# Nanobody contacts on an Actinomycetes nucleotidyltransferase domain

A phenylalanine in a short helix, next to a proline and a leucine, marks this site on a nucleotidyltransferase domain-containing protein from an Actinomycetes bacterium. The binder is a 113-residue nanobody, numbered sequentially along its chain rather than by an antibody scheme.

Target sequence: MEIAFGPVPLLKAAFEHISGVEAAAIFGSWAHRTLGRPGAPPADIDVLVVGTPDPAQIYDACSRVGATLRRQVNPTILTSHEWNQRTPFLDEVRRGGLLAIAGNLDEDSKE

Starting nanobody: DVQLVESGGGLVQPGGSLRLSCAASESIFRFSAMAWYRQGPGEQRELVAVILNNGNTWYADSVKGRFTISRDNAKNMVYLLMSNLRPEDTAVYYCNRLDLEPWGQGTQVTVSS

Every structure and outcome here comes from computer prediction, and nothing is measured in the lab. Each mutant is made from the incumbent, the best design so far, and compared with it. Replacements are always in the binder.

## CDR2 at the target's F89 helix

The first mutant changes W to Y at position 58 in CDR2, where the tryptophan lies against target P88, F89 and E92 and hydrogen-bonds to E92. It comes out far behind in the prediction. The model finds no reliable placement for it, which suggests that a smaller aromatic ring cannot stand in for the indole.

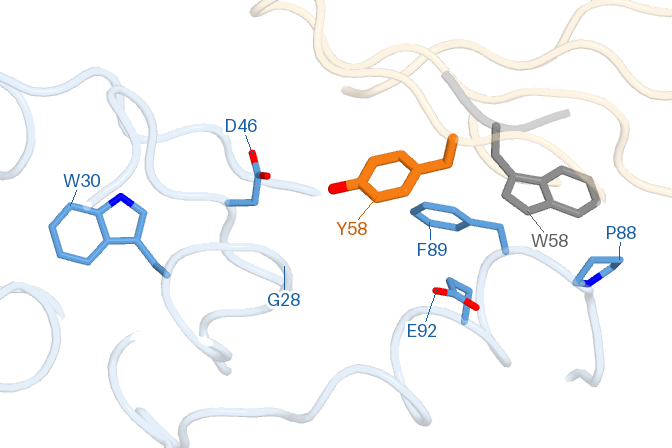
W to Y at position 58 near target P88, F89 and E92, with the old side chain gray, the new one orange and target residues blue. These views use one predicted model apiece and draw its polar contacts as dashes; the discussion ignores those that don't recur across predictions.

Changing W to G at position 58 removes the side chain that makes those same contacts. This mutant is predicted to bind much worse, and its binding mode is also uncertain. Glycine presumably leaves the nonpolar patch uncovered and target E92 without its partner.

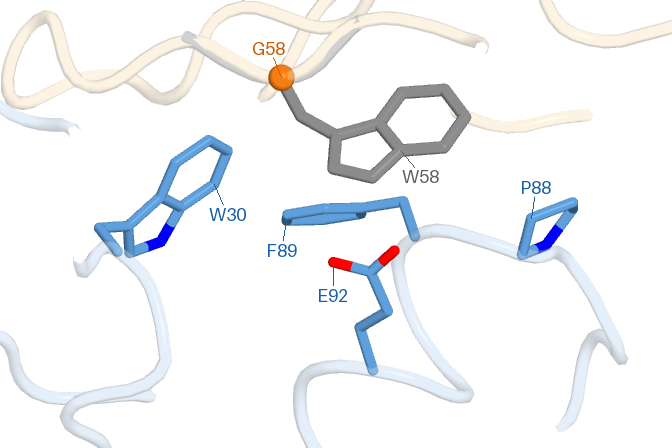
W to G at position 58, overlaid on the earlier design's pose, with target P88, F89 and E92.

## The CDR1 and CDR3 edges

The next mutant pairs S to G at position 32 in CDR1 with L to N at position 100 in CDR3. The serine only grazes target I77, while the leucine rests on target H81 and E82. The pair comes out ahead in the prediction and becomes the incumbent. Binder G32 brushes target Y59 and P75, and N100 keeps contact with E82. The backbone of binder R30 gains a hydrogen bond to target Y59, though a few neighbouring contacts disappear. A more flexible CDR1 or a polar group beside the glutamate could help, but their effects cannot be separated.

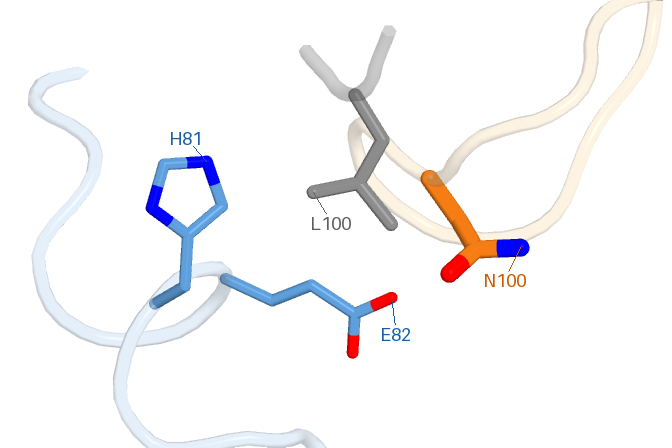
L to N at position 100, beside target H81 and E82.

## CDR2 across the target's strands and F89

With N to S at position 54, CDR2 gives up an asparagine that hydrogen-bonds to target D44 and D46 and sits against target N74. The mutant is predicted to bind better and takes over as incumbent. Serine retains only the N74 contact, so the contacts do not explain the gain. A compact polar group may simply fit this spot more easily.

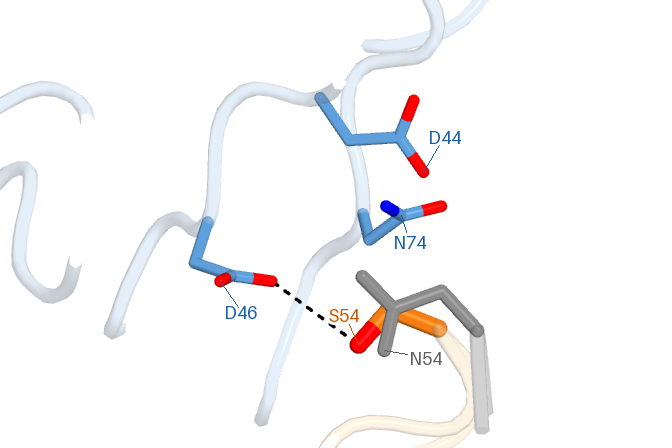
N to S at position 54, with target D44, D46 and N74.

L to Y at position 52 comes together with W to I at position 58. The leucine leans on target F27, and the tryptophan still covers target P88, F89 and E92. In the prediction this mutant falls far behind, with no dependable binding geometry. Losing the indole could be enough, given the earlier replacements at 58, so the tyrosine's own effect is unknown.

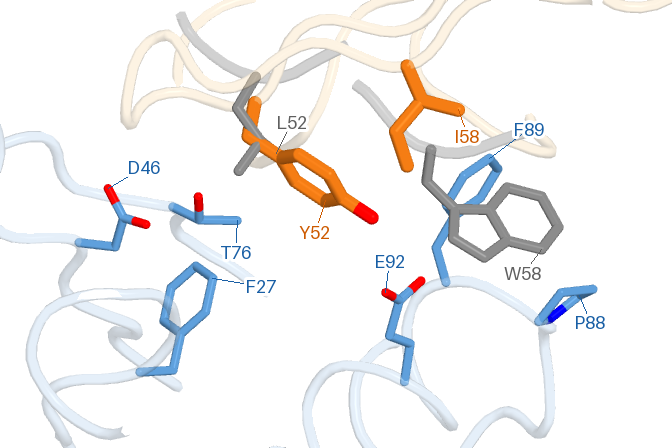
L to Y at position 52 and W to I at position 58, with target F27, P88, F89 and E92.

Another mutant combines S to G at position 54 with N to T at position 56. The serine contacts target N74, and the asparagine hydrogen-bonds to target D46. The prediction puts it about level with the incumbent, which stays. Threonine preserves the D46 bond, while glycine only skims target D44 and N74. Binder L52 reaches target F89, but binder N53 loses its hydrogen bonds to target Y59 and the P75 backbone, so gains and losses may cancel.

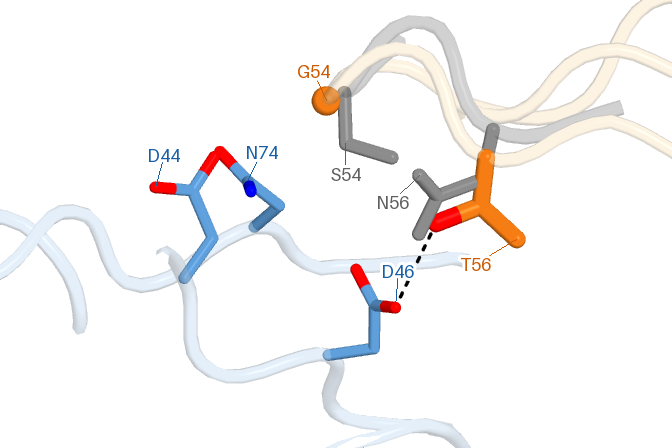
S to G at position 54 and N to T at position 56, near target D44, D46 and N74.

L to R at position 52 puts a charged side chain where leucine meets target F27. Binding is predicted to be much worse. The arginine touches target F27 and T76 and forms a salt bridge with D46, but binder N56 loses its bond to D46 and binder N53 its bond to the P75 backbone. The new ion pair probably does not repay the cost of placing a charge among aromatic rings and displacing those bonds.

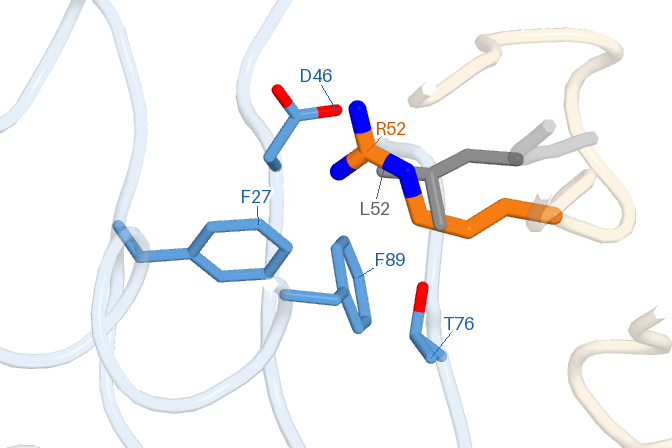
L to R at position 52, among target F27, D46, T76 and F89.

G to V at position 32 and S to H at position 54 enlarge two small residues. The glycine lightly touches target Y59 and P75, and the serine lies on target N74. Together they come out behind in the prediction. Histidine keeps the N74 contact and valine just reaches target I77. Binder I28 and F31 gain packing on target P55 and Y59 respectively, but CDR1 loses its backbone hydrogen bonds to Y59 and I77. Extra bulk may shift the loop, though either replacement could be responsible.

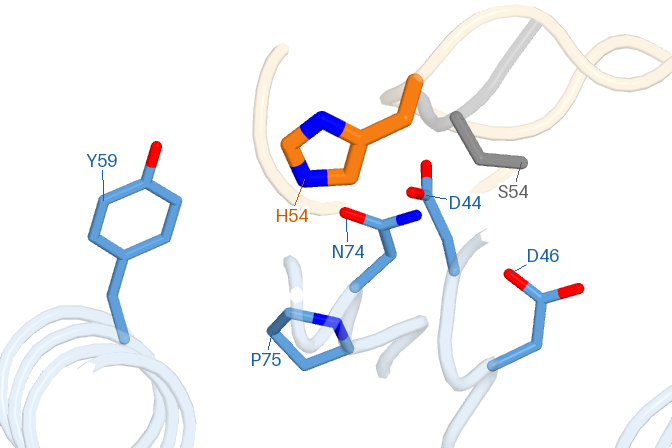
S to H at position 54, with target D44, D46 and N74.

## CDR3 at the target's E82, and the neighbouring loops

One mutant carries L to A at position 52 and R to Y at position 97, replacing the leucine on target F27 and the CDR3 arginine that forms a salt bridge with target E82. It is predicted to bind far worse, and the model cannot settle on how it docks. Lost nonpolar packing, lost charge pairing or both could account for this.

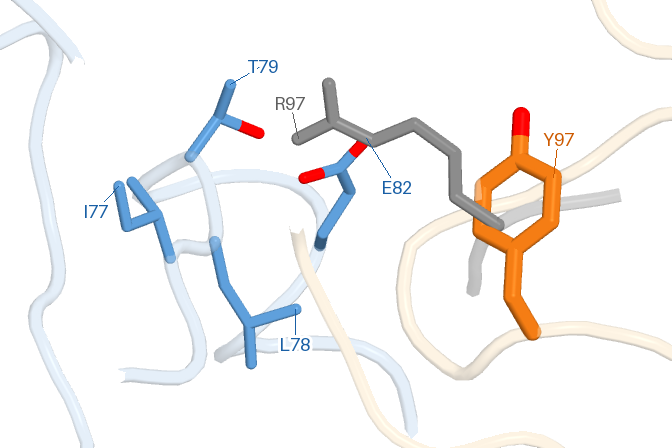
R to Y at position 97, near target I77, L78, T79 and E82.

L to K at position 98 replaces a CDR3 leucine nestled among target L78, F89 and L90. The prediction leaves this mutant far behind, without a trustworthy complex. A lysine's charge is likely costly to bury in so hydrophobic a pocket.

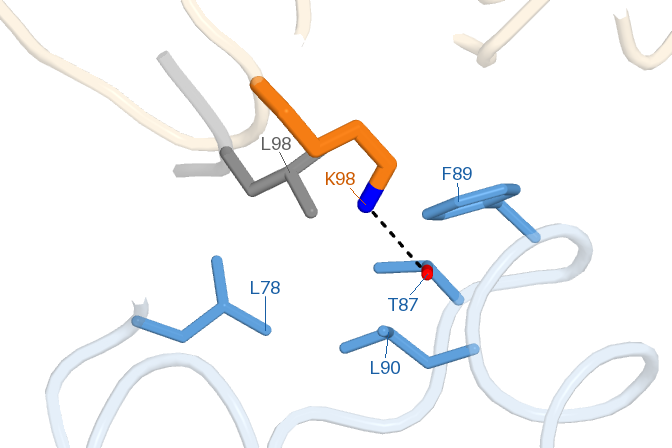
L to K at position 98, with target L78, T87, F89 and L90.

F to I at position 31 accompanies N to Y at position 100. The phenylalanine lies on target P55 and I77 and shares a backbone hydrogen bond with I77, while the asparagine hardly reaches target E82. The mutant is predicted to bind worse. Isoleucine keeps the backbone bond but not the packing. Tyrosine and binder L98 both press on E82, yet binder N53 loses two hydrogen bonds and W58 no longer packs against target E92. These losses may outweigh the new CDR3 contacts, but neither replacement is isolated.

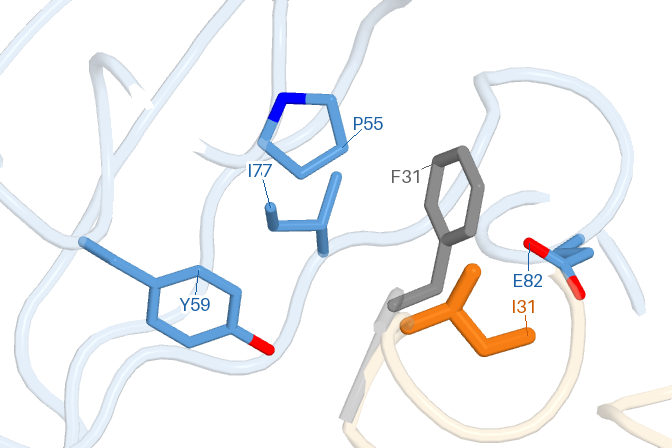
F to I at position 31, near target P55, Y59 and I77.

## The CDR2 turn and its flank

S to A at position 54 removes just the hydroxyl from the residue against target N74. This comes out behind in the prediction. Alanine makes only glancing contact with target D44, D46 and N74. The backbone of binder G32 gains a bond to target Y59, but binder N53 loses its bonds to Y59 and P75, and binder L98 leaves target L90. A plain methyl group seems less suited than serine to these polar surroundings.

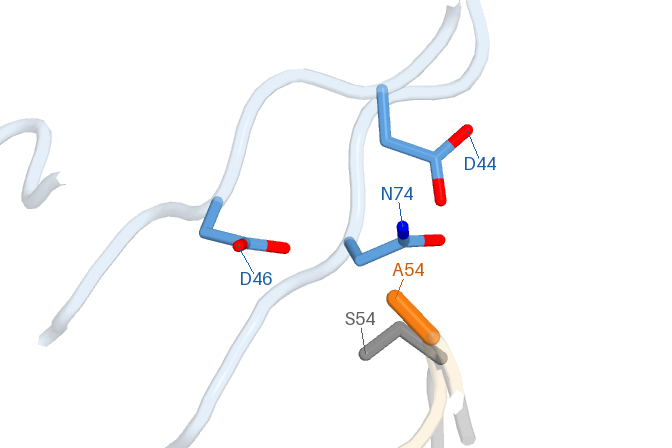
S to A at position 54, beside target D44, D46 and N74.

V to N at position 50 and L to M at position 52 alter the residues resting on target F89 and F27, respectively. Predicted binding is worse. Asparagine still meets F89, and methionine spans target F27, T76 and F89. Binder N53 moves onto T76, while binder R30 and N53 lose their bonds to target Y59 and binder N56 its bond to D46. A polar amide against a phenyl ring or crowding by the longer methionine could each contribute.

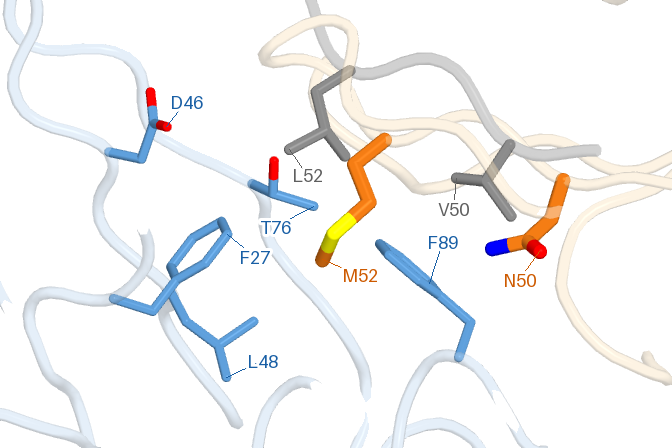
V to N at position 50 and L to M at position 52, with target F27, T76 and F89.

## CDR1 at the target's Y59 and CDR3 at E82

R to K at position 30 is paired with R to I at position 97. The first arginine bonds to target Y59 through its backbone, and the second forms the salt bridge with target E82. The mutant comes out far behind in the prediction. Both new residues barely reach those partners, and binder N53 also loses its Y59 bond. The missing salt bridge is a plausible cause, though the lysine may share the blame.

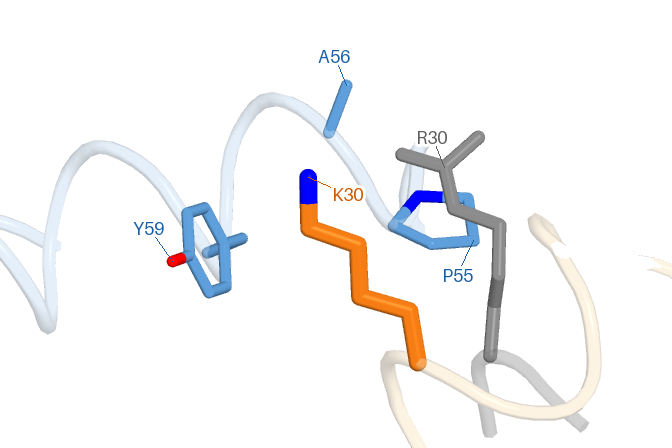
R to K at position 30, near target P55, A56 and Y59.

R to G at position 30 strips the side chain from the residue whose backbone bonds to target Y59. It is predicted to bind better and becomes the incumbent. Glycine only brushes target P55 and I77, but CDR1 rearranges. Binder F29 now lies on Y59, and G32 takes over the backbone bond to I77 from F31, which loses its packing. Binder L52 also regains target F89. Glycine's flexibility probably allows this new fit.

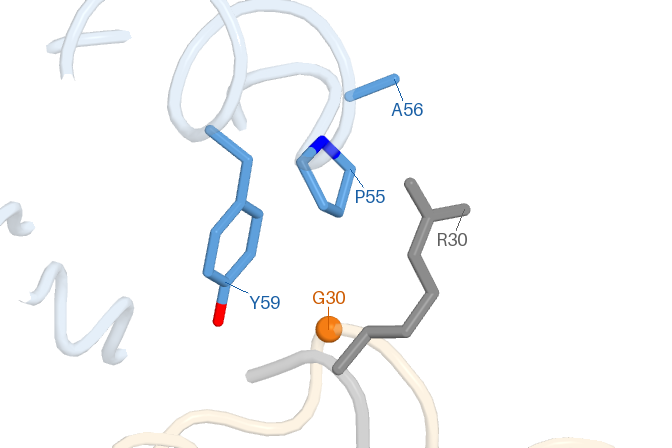
R to G at position 30, with target P55, A56 and Y59.

R to K at position 97 keeps the positive charge of an arginine that both packs against target E82 and forms a salt bridge with it. In the prediction the mutant falls behind. Lysine scarcely touches E82, and the backbone bonds from binder G32 to target I77 and binder D99 to target H81 disappear. Arginine's reach and broad guanidinium group appear to matter beyond charge alone.

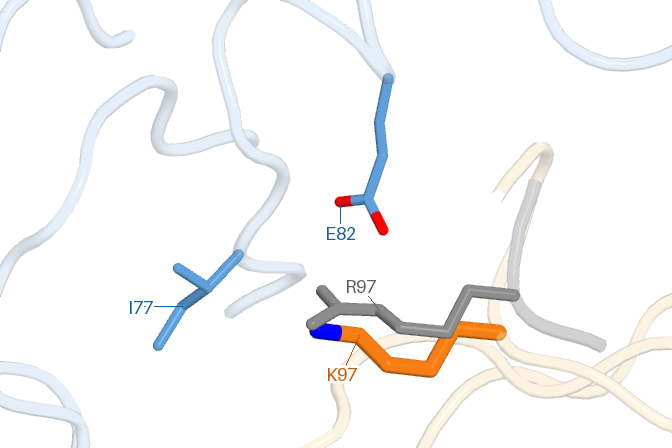
R to K at position 97, with target I77 and E82.

## What the target wants from a binder

The best design carries R to G at position 30, S to G at 32, N to S at 54 and L to N at 100. It is predicted to bind far better than the starting nanobody, with a confidently modelled interface.

Best design: DVQLVESGGGLVQPGGSLRLSCAASESIFGFGAMAWYRQGPGEQRELVAVILNSGNTWYADSVKGRFTISRDNAKNMVYLLMSNLRPEDTAVYYCNRLDNEPWGQGTQVTVSS

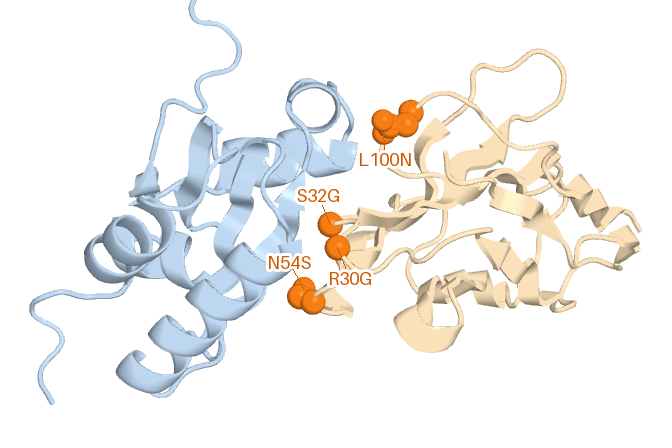
The final complex, with the target pale blue, the binder pale orange and side chains that differ from the start as orange spheres.

The predictions favor a hydrophobic core around target F89. Binder W58 covers P88 and F89 while bonding to E92, L98 fills the pocket by L78 and L90, and V50 and L52 complete the patch, with L52 also on F27.

Around that core, they favor arginine at binder position 97 for target E82 and a small residue at 54, with serine ahead of asparagine and alanine. Binder N53 and N56 supply hydrogen bonds to target Y59 and D46. In CDR1, glycines at 30 and 32 go with F29 lying on target Y59 and a backbone bond to I77, although G32, like N100, is adopted only as part of a pair.

The changes to avoid, by these predictions, are a smaller side chain at 58, a positive charge at 52 or 98, and giving up the arginine at 97, even for lysine.